Researcher: The target is the DUF6624 domain-containing protein from Shewanella algae.

Target sequence: MGQAPKELLDKLAATDHENTQKLKSMLNKRNWFAKSEIGEDGIDAAFLIIQHSPDIEFQEKMLPLLKQSFLNGDGITGQKVALLADRVHLSKGQKQIYGTQADVISGNVIFKPILDAETVDKRRAEMKLPPLDFYKKLLEEMYGIKDHPEIDLN

Starting minibinder: QDFSGMSDEEVLVYLEEQRFELAVEIWHMIFKGEELSDRDKKRIRFMEGLSPEEKVAVLEAAKALR

The two are predicted to dock like this:
Amino acid sequence: MGQAPKELLDKLAATDHENTQKLKSMLNKRNWFAKSEIGEDGIDAAFLIIQHSPDIEFQEKMLPLLKQSFLNGDGITGQKVALLADRVHLSKGQKQIYGTQADVISGNVIFKPILDAETVDKRRAEMKLPPLDFYKKLLEEMYGIKDHPEIDLN
Amino acid sequence: QDFSGMSDEEVLVYLEEQRFELAVEIWHMIFKGEELSDRDKKRIRFMEGLSPEEKVAVLEAAKALR
């Protein structure tokens, strides 16, 4: 089984730390960005910096602010909120709320543990997400495991 | 990088692009320099919500199945 070079993974982690510090400095005089300030691309980039941050406390602090941006229709999607919430839970040794995080092992998508899995689709719907089975098909398509022509990847 | 003269949007997009290029480099090292398709790049961006270890595992599985 191949593995990524450890040196490159360490460089990626250092980049995530540095980007976290820069983002914090940009947020110094505001809670979060309006879409009008930094555009859709800026919102996507700022979100990814938070999602990849090694600072769990920072991620937790930002989560309610990003949820408010989602509720206001101001650039953060339900998918972004769900990704961050699940990342925070998993980082704290807790089960996922929305099932956004999965392993891909020998061509199989295996979701990391999900809290109360019987009701996950109800929680996903609150974030305007499709059911977990559809998301699994999306992951299979994106990883080249199985074609699902009914899914638009563009 | 000197960020003077850049808008907040420009800085944020630049930082994410530099991280993404590093993620692409990690993918190339796993696959011994094979050029990434546009579809592979979309897969990497879609999967940026995963840990670095999960992203590597995903890219390895996707490559093995193509």
């Amino acid at each position: 089984m191949g593995q990524a070079p450890k040196e490159l993974l360490d460089k990626l982690a250092a980049t995530d730390h540095e980007n976290t510090q820069k983002l914090k400095s940009m947020l110094n005089k505001r809670n979060w960005f309006a879409k009008s300030e930094i555009g859709e691309d800026g919102i996507d980039a700022a979100f990814l910096i938070i999602q990849h941050s090694p600072d769990i406390e920072f991620q937790e602090k930002m989560l309610p602010l990003l949820k408010q941006s989602f509720l206001n229709g101001d650039g953060i999607t339900g998918q972004k909120v769900a990704l961050l919430a699940d990342r925070v839970h998993l980082s704290k040794g807790q089960k996922q709320i929305y099932g956004t995080q999965a392993d891909v092992i020998s061509g199989n998508v295996i979701f990391k543990p999900i809290l109360d899995a019987e009701t996950v689709d109800k929680r996903r719907a609150e974030m305007k997400l499709p059911p977990l089975d559809f998301y699994k098909k999306l992951l299979e398509e994106m990883y080249g495991i199985k074609d699902h022509p009914e899914i638009d990847l563009n | 990088q000197d960020f003077s003269g850049m808008s907040d949007e420009e800085v944020l997009v630049y930082l994410e692009e530099q991280r993404f290029e590093l993620a692409v480099e990690i993918w190339h090292m796993i696959f011994k320099g094979e050029e990434l398709s546009d579809r592979d790049k979309k897969r990497i961006r879609f999967m940026e919500g995963l840990s670095p270890e999960e992203k590597v595992a995903v890219l390895e599985a996707a490559k093995a199945l193509r």

Modeller: All the structures and binding outcomes here are computed predictions, not measurements.

Researcher: The first variant combines V11N and L12Y in the binder's first helix. V11 touches target M26, and L12 sits among target M26, F33, I38 and A46. Should this be considered a gain-of-binding variant?

Modeller: No, it is predicted to bind far worse, and no reliable pose emerges. A polar asparagine or a bulky tyrosine could each upset this hydrophobic patch. The starting design remains the parent.

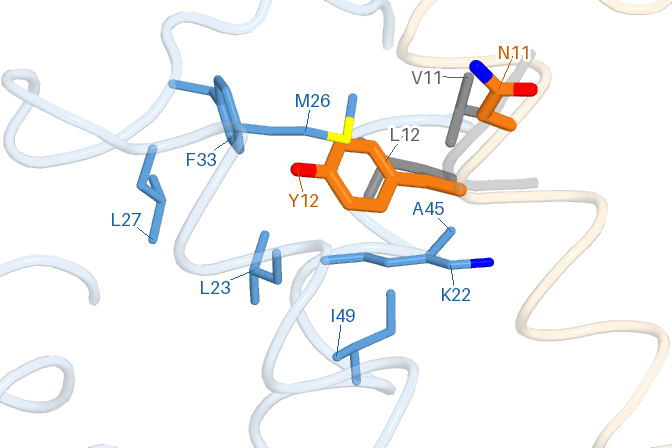
Binder replacements V11N and L12Y near target M26 and F33, with old side chains gray, new ones orange and target residues blue. The close-ups each come from a single predicted structure, whose polar contacts are dashed; the discussion ignores those that don't recur across predictions.

Researcher: Now L12Y comes with E48L in helix 2. Binder E48 lies against target L48 and makes a backbone hydrogen bond to target H52. Does the pair strengthen or weaken the complex?

Modeller: It greatly weakens the modelled complex, again leaving the pose uncertain. Suspicion falls on the shared tyrosine, which may not fit the leucine's space, though neither variant isolates it.

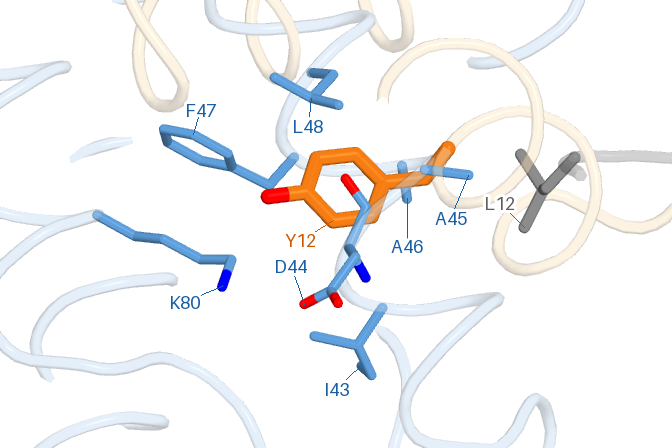
Binder L12Y beside target A45, A46 and L48.

Researcher: Binder R19, in helix 1, forms a salt bridge with target D16, hydrogen-bonds to target H52, and touches target L12 and T15. Can I order R19E without worrying about losing binding?

Modeller: No, predicted binding drops sharply, and the binder cannot be placed with confidence. Reversing the charge probably turns attraction to target D16 into repulsion, while shortening a side chain that reaches several neighbours.

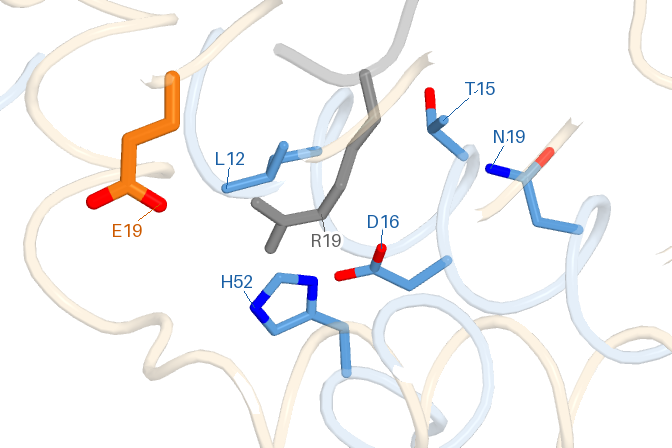
Binder R19E among target L12, T15, D16 and H52.

Researcher: L12S puts a small polar residue at the hydrophobic patch. It comes with E54D in helix 3, where the glutamate only grazes target R87, Q101, A102 and K112. Does this variant bind more tightly than the parent?

Modeller: No, computed binding is far weaker, with no dependable pose. Serine is the likelier cause, since it cannot supply leucine's nonpolar bulk and binder E54 has little contact to lose.

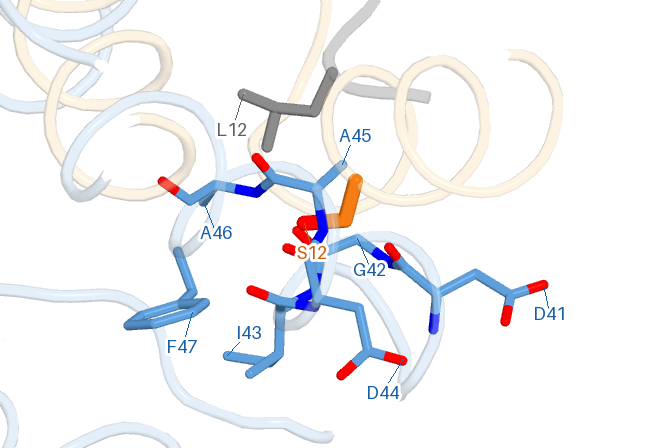
Binder L12S near target G42, A45 and A46.

Researcher: What about L12A with L15I? Binder L15, a helical turn beyond L12, rests against target N19, K22 and I49. Is this a gain of binding?

Modeller: No, a large loss is predicted, and the pose is unresolved. Alanine may be too small to fill the space at position 12, but its effect cannot be separated from the isoleucine's here.

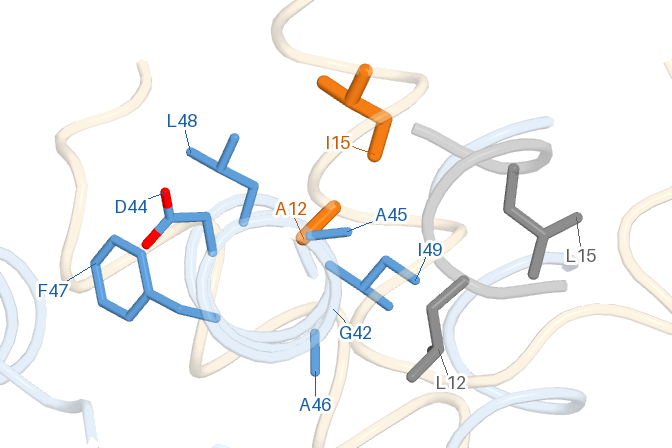
Binder L12A and L15I near target A45, A46 and I49.

Researcher: Does L15Y alone, replacing the leucine that meets target N19, K22 and I49, strengthen or weaken the complex?

Modeller: It weakens it in the prediction. The tyrosine touches target K22 and makes a backbone hydrogen bond with N19, but loses I49. Binder F3 also comes off target K22, while binder R19 packs closer to target D16. The ring seems a poorer fit than a compact side chain.

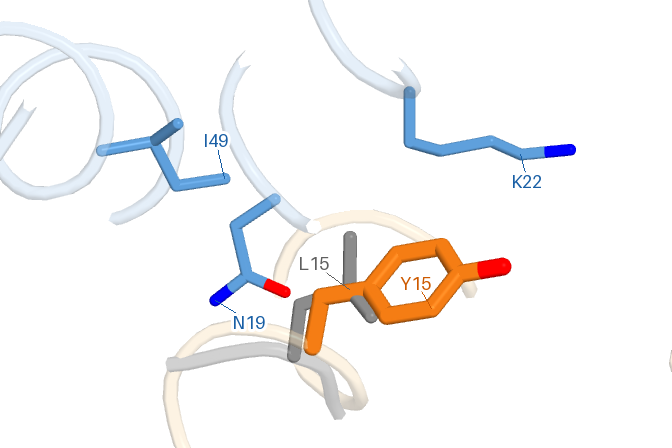
Binder L15Y with target N19, K22 and I49.

Researcher: Also in helix 1, E16 lies against target A45 and L48, and L22 against target K11 and L12. Can I order E16Q with L22N without losing binding?

Modeller: No, binding is expected to drop. Binder Q16 keeps the same neighbours, while N22 hydrogen-bonds to target K11 and T15 but leaves target L12. Those bonds may not repay the lost hydrophobic contact, although E16Q could contribute too.

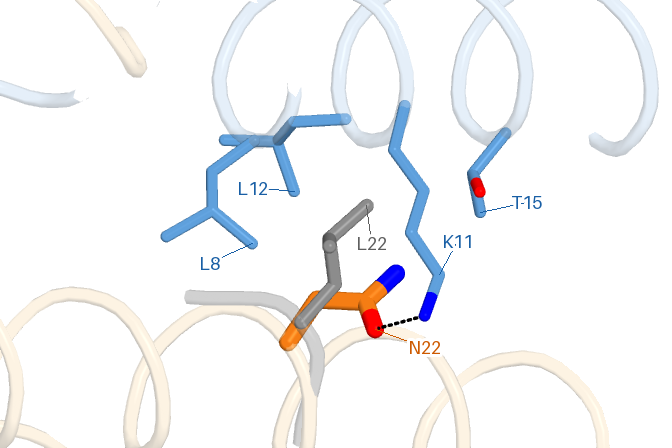
Binder L22N beside target K11, L12 and T15.

Researcher: L15D replaces the leucine next to target I49, and M47F changes a helix 2 methionine that just brushes target Y143. Does this variant bind more tightly than the parent?

Modeller: No, predicted binding is much weaker, and there is no trustworthy pose to inspect. Burying a charged aspartate beside target I49 is plausibly costly, but the phenylalanine cannot be ruled out.

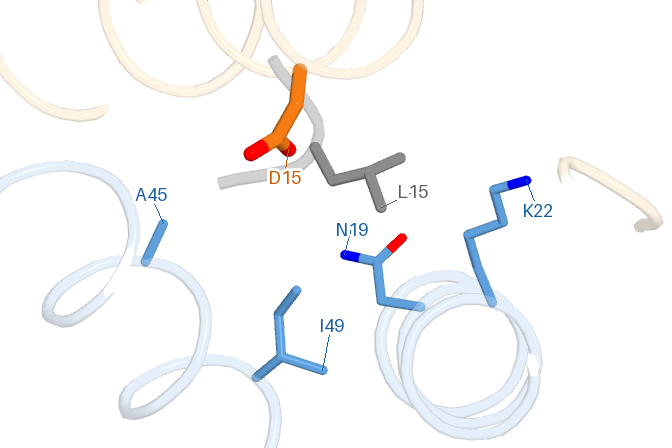
Binder L15D near target N19, K22, A45 and I49.

Researcher: Binder V11 touches target M26. Should V11I alone be considered a gain-of-binding variant?

Modeller: Yes, it gains predicted binding and becomes the parent. Isoleucine keeps the contact with target M26, and its extra carbon probably fits more snugly against the methionine. Farther away, binder R39 and A57 now meet target G144 and Q79, respectively.

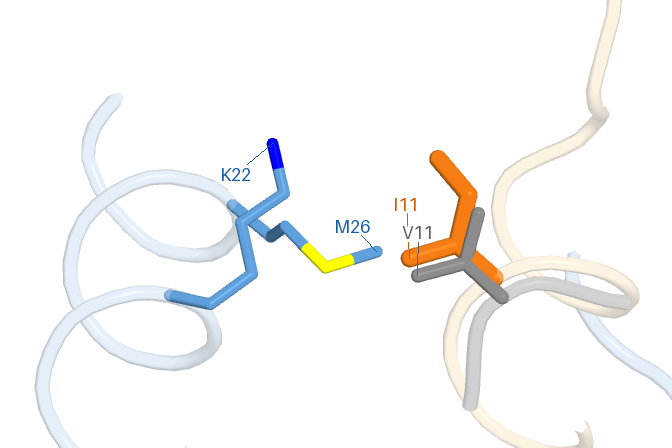
Binder V11I beside target K22 and M26.

Researcher: On that parent, E16D shortens the side chain touching target A45 and L48, and E25H replaces a helix 1 glutamate resting on target L8. Does this strengthen or weaken the complex?

Modeller: Neither, by the prediction, so the parent stays. Binder D16 retains only target A45, and H25 still meets target L8. The pose shifts, with binder F46 trading target L153 for M142 among other exchanges, so gains and losses may cancel.

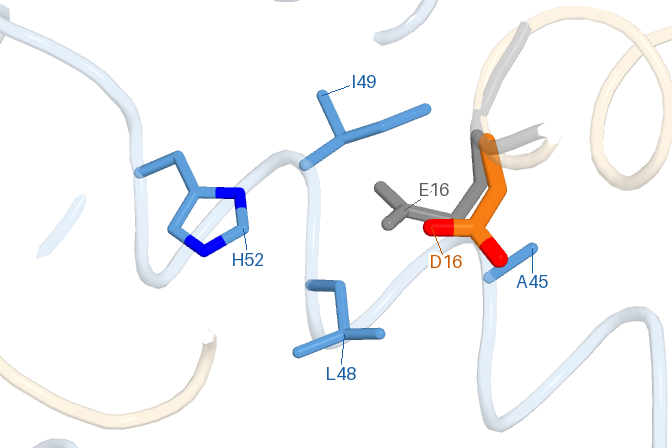
Binder E16D with target A45, L48, I49 and H52.

Researcher: In this parent, binder E54 only skims target F134. Can I order E54I without worrying about binding?

Modeller: Yes, predicted binding holds steady, though the replacement is not carried forward. Isoleucine reaches target A102 and Y143 in a shifted pose, while binder R39 and A57 lose their recently gained contacts. Added hydrophobic contact in one place may be offset elsewhere.

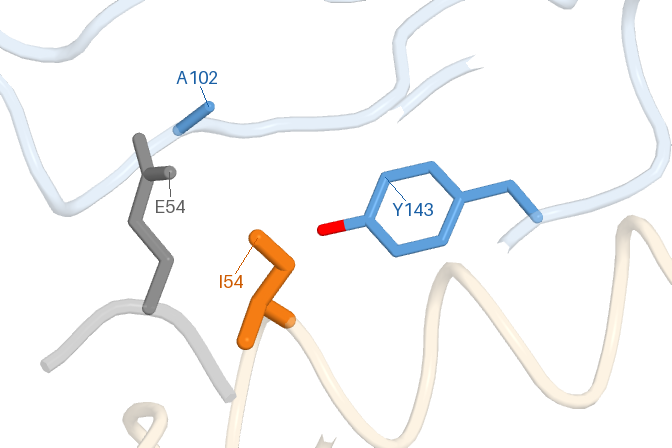
Binder E54I beside target A102 and Y143.

Researcher: L15I returns, at the site facing target N19, K22 and I49. Its partner is K55F in helix 3, where the lysine has no consistent target contact. Does this variant bind more tightly than the parent?

Modeller: Yes, it is predicted to bind far more tightly, and both replacements join the parent. Binder I15 keeps the same neighbours, and F55 finds no lasting partner. The pose shifts: binder R43 gains a salt bridge with target E141, and F46 meets target L139 and M142, while I26 leaves target L9 and L12. Either replacement might reseat the helices, but their own contacts do not explain the gain.

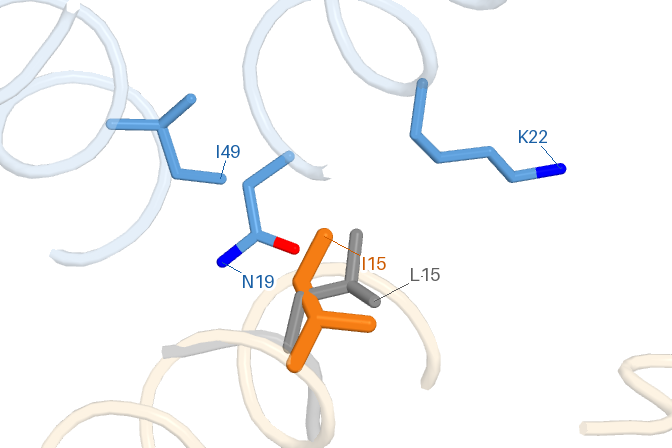
Binder L15I among target N19, K22 and I49.

Researcher: Binder E9, in helix 1, touches target I38 and sits near the like charge of target D41. Binder L50, in a loop, rests on target Y143. Is E9R with L50Q a gain-of-binding variant?

Modeller: No, the computed effect is neutral, and neither is kept. Arginine forms a salt bridge with target D41, but glutamine makes only glancing contacts, and binder L12 loses target I38. Better charge pairing may be balanced by poorer packing.

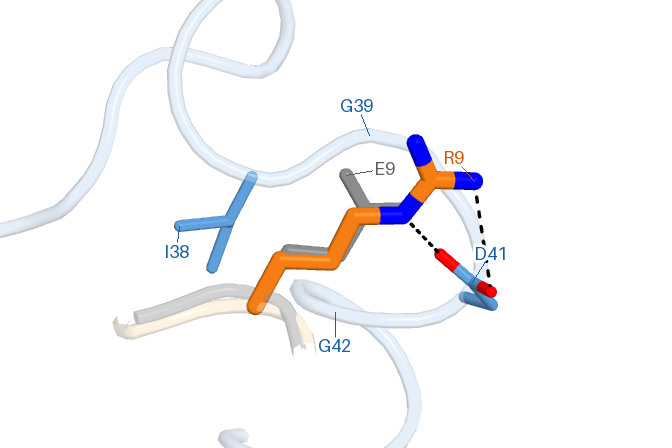
Binder E9R near target I38 and D41.

Researcher: Binder D8, in helix 1, touches target M26 and forms a salt bridge with target R30. Binder R39, in helix 2, forms one with target E141. Does D8A with R39Y strengthen or weaken the complex?

Modeller: It does neither in the model, and the parent stands. Alanine hardly reaches the target, while tyrosine hydrogen-bonds to target E141 and lies against L153. Either the new contacts compensate, or those salt bridges contribute little.

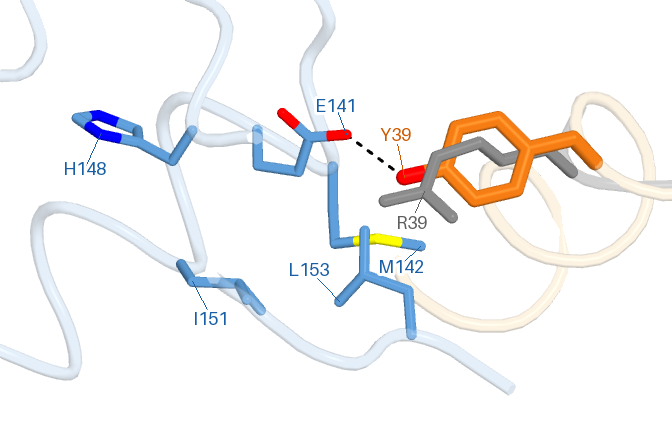
Binder R39Y with target E141, M142 and L153.

Researcher: Can I safely order L12K alone, replacing the binder leucine among target M26, F33, I38 and A46?

Modeller: No, expected binding falls steeply. Lysine merely grazes target A45, and binder D8 loses its contact with target M26. This variant isolates position 12 and, together with those carrying tyrosine, serine and alanine, suggests that the patch needs a nonpolar side chain of about leucine's size.

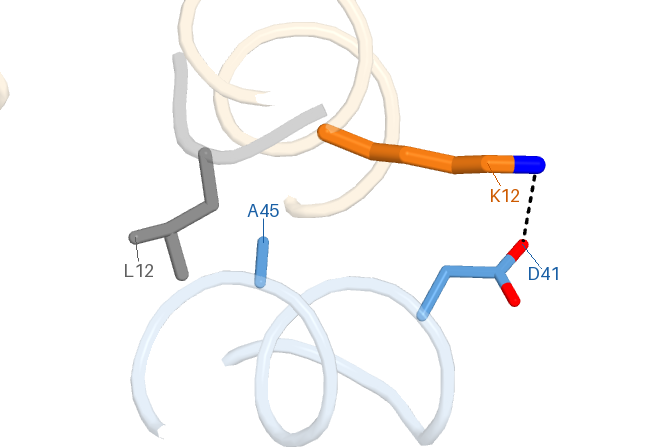
Binder L12K near target D41 and A45.

Researcher: Binder E16 touches target A45 and L48, and the loop residue G49 now makes a backbone hydrogen bond to target R87. Does E16K with G49P bind more tightly than the parent?

Modeller: Yes, it is predicted to, and it becomes the new parent. Lysine keeps the glutamate's neighbours. Proline retains the hydrogen bond and adds contacts with target L48 and L83. It may also stiffen the loop, while lysine may suit the acidic target surface nearby, so neither gets sole credit.

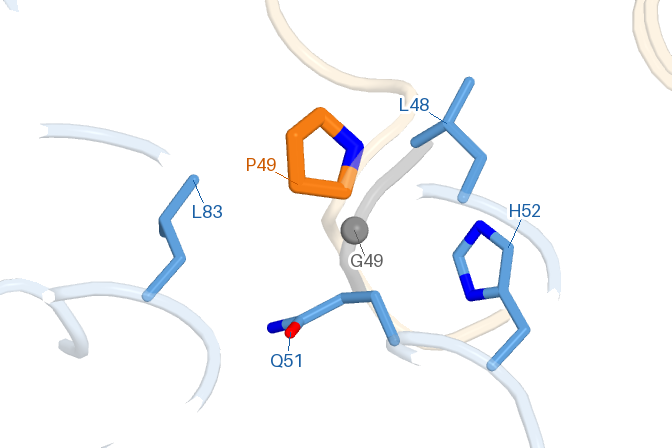
Binder G49P among target L48, Q51, H52 and L83.

Researcher: Binder I15 now touches target N19 and I49, and L65 in helix 3 touches target I145. Should I15Q with L65I count as a gain of binding?

Modeller: No, predicted binding is about the same, so the parent is retained. Glutamine gives up target I49 but hydrogen-bonds to N19, and binder I65 keeps target I145. Position 15 apparently tolerates a neutral polar side chain that finds a partner.

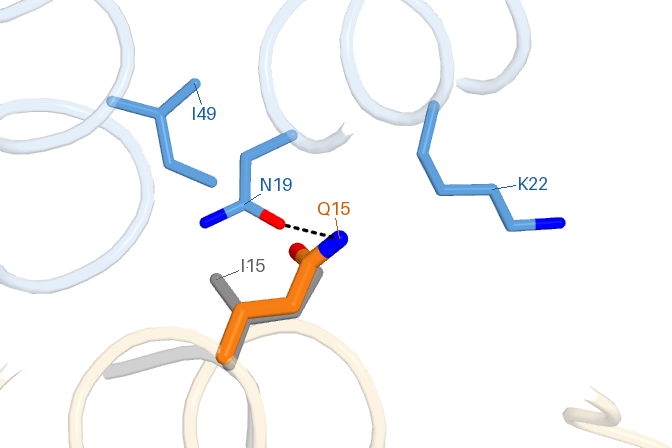
Binder I15Q beside target N19, K22 and I49.

Researcher: Binder V58, in helix 3, lies against target Y143. Does V58K strengthen or weaken the complex?

Modeller: Neither, as computed, and it is not adopted. Lysine keeps target Y143, reaches V104 and hydrogen-bonds to the backbone of A102, while binder R43 loses its hydrogen bond to target M142. The lysine's hydrocarbon stem probably stands in for valine.

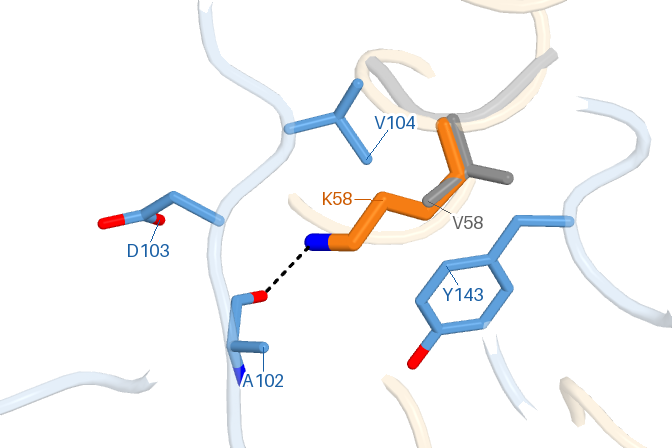
Binder V58K with target A102, V104 and Y143.

Researcher: Which design is best overall?

Modeller: The one carrying V11I, L15I, E16K, G49P and K55F. It has a confidently modelled interface and is predicted to bind far better than the start.

Final sequence: QDFSGMSDEEILVYIKEQRFELAVEIWHMIFKGEELSDRDKKRIRFMEPLSPEEFVAVLEAAKALR

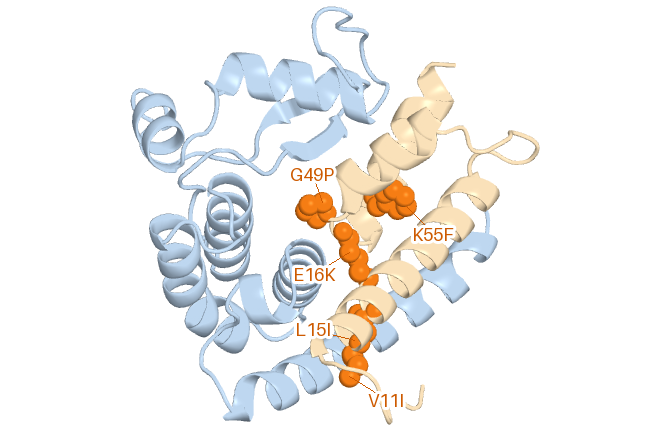
The final complex, with the target pale blue, the binder pale orange and side chains that differ from the start as orange spheres.

Researcher: What does this target want from a binder?

Modeller: The predictions favor two anchors on helix 1: leucine at position 12, in the patch formed by target M26, F33, I38 and A46, and arginine at 19, paired with target D16 and H52. Around them, they favor isoleucine at 11, a medium-sized uncharged residue at 15, and probably a hydrophobic one at 22. Isoleucine at 15 with phenylalanine at 55, and lysine at 16 with proline at 49, are supported only as pairs. On helix 2, binder R43 and F46 cover the target stretch from L138 to Y143, though no variant tests them directly.

The predictions argue against shrinking or charging binder position 12, reversing the charge at 19, and putting tyrosine at 15. Tyrosine at 12 and aspartate at 15 also look risky. Positions 8, 9, 39, 54 and 58 appear more tolerant, but an extra salt bridge, hydrogen bond or hydrophobic contact there need not improve predicted binding.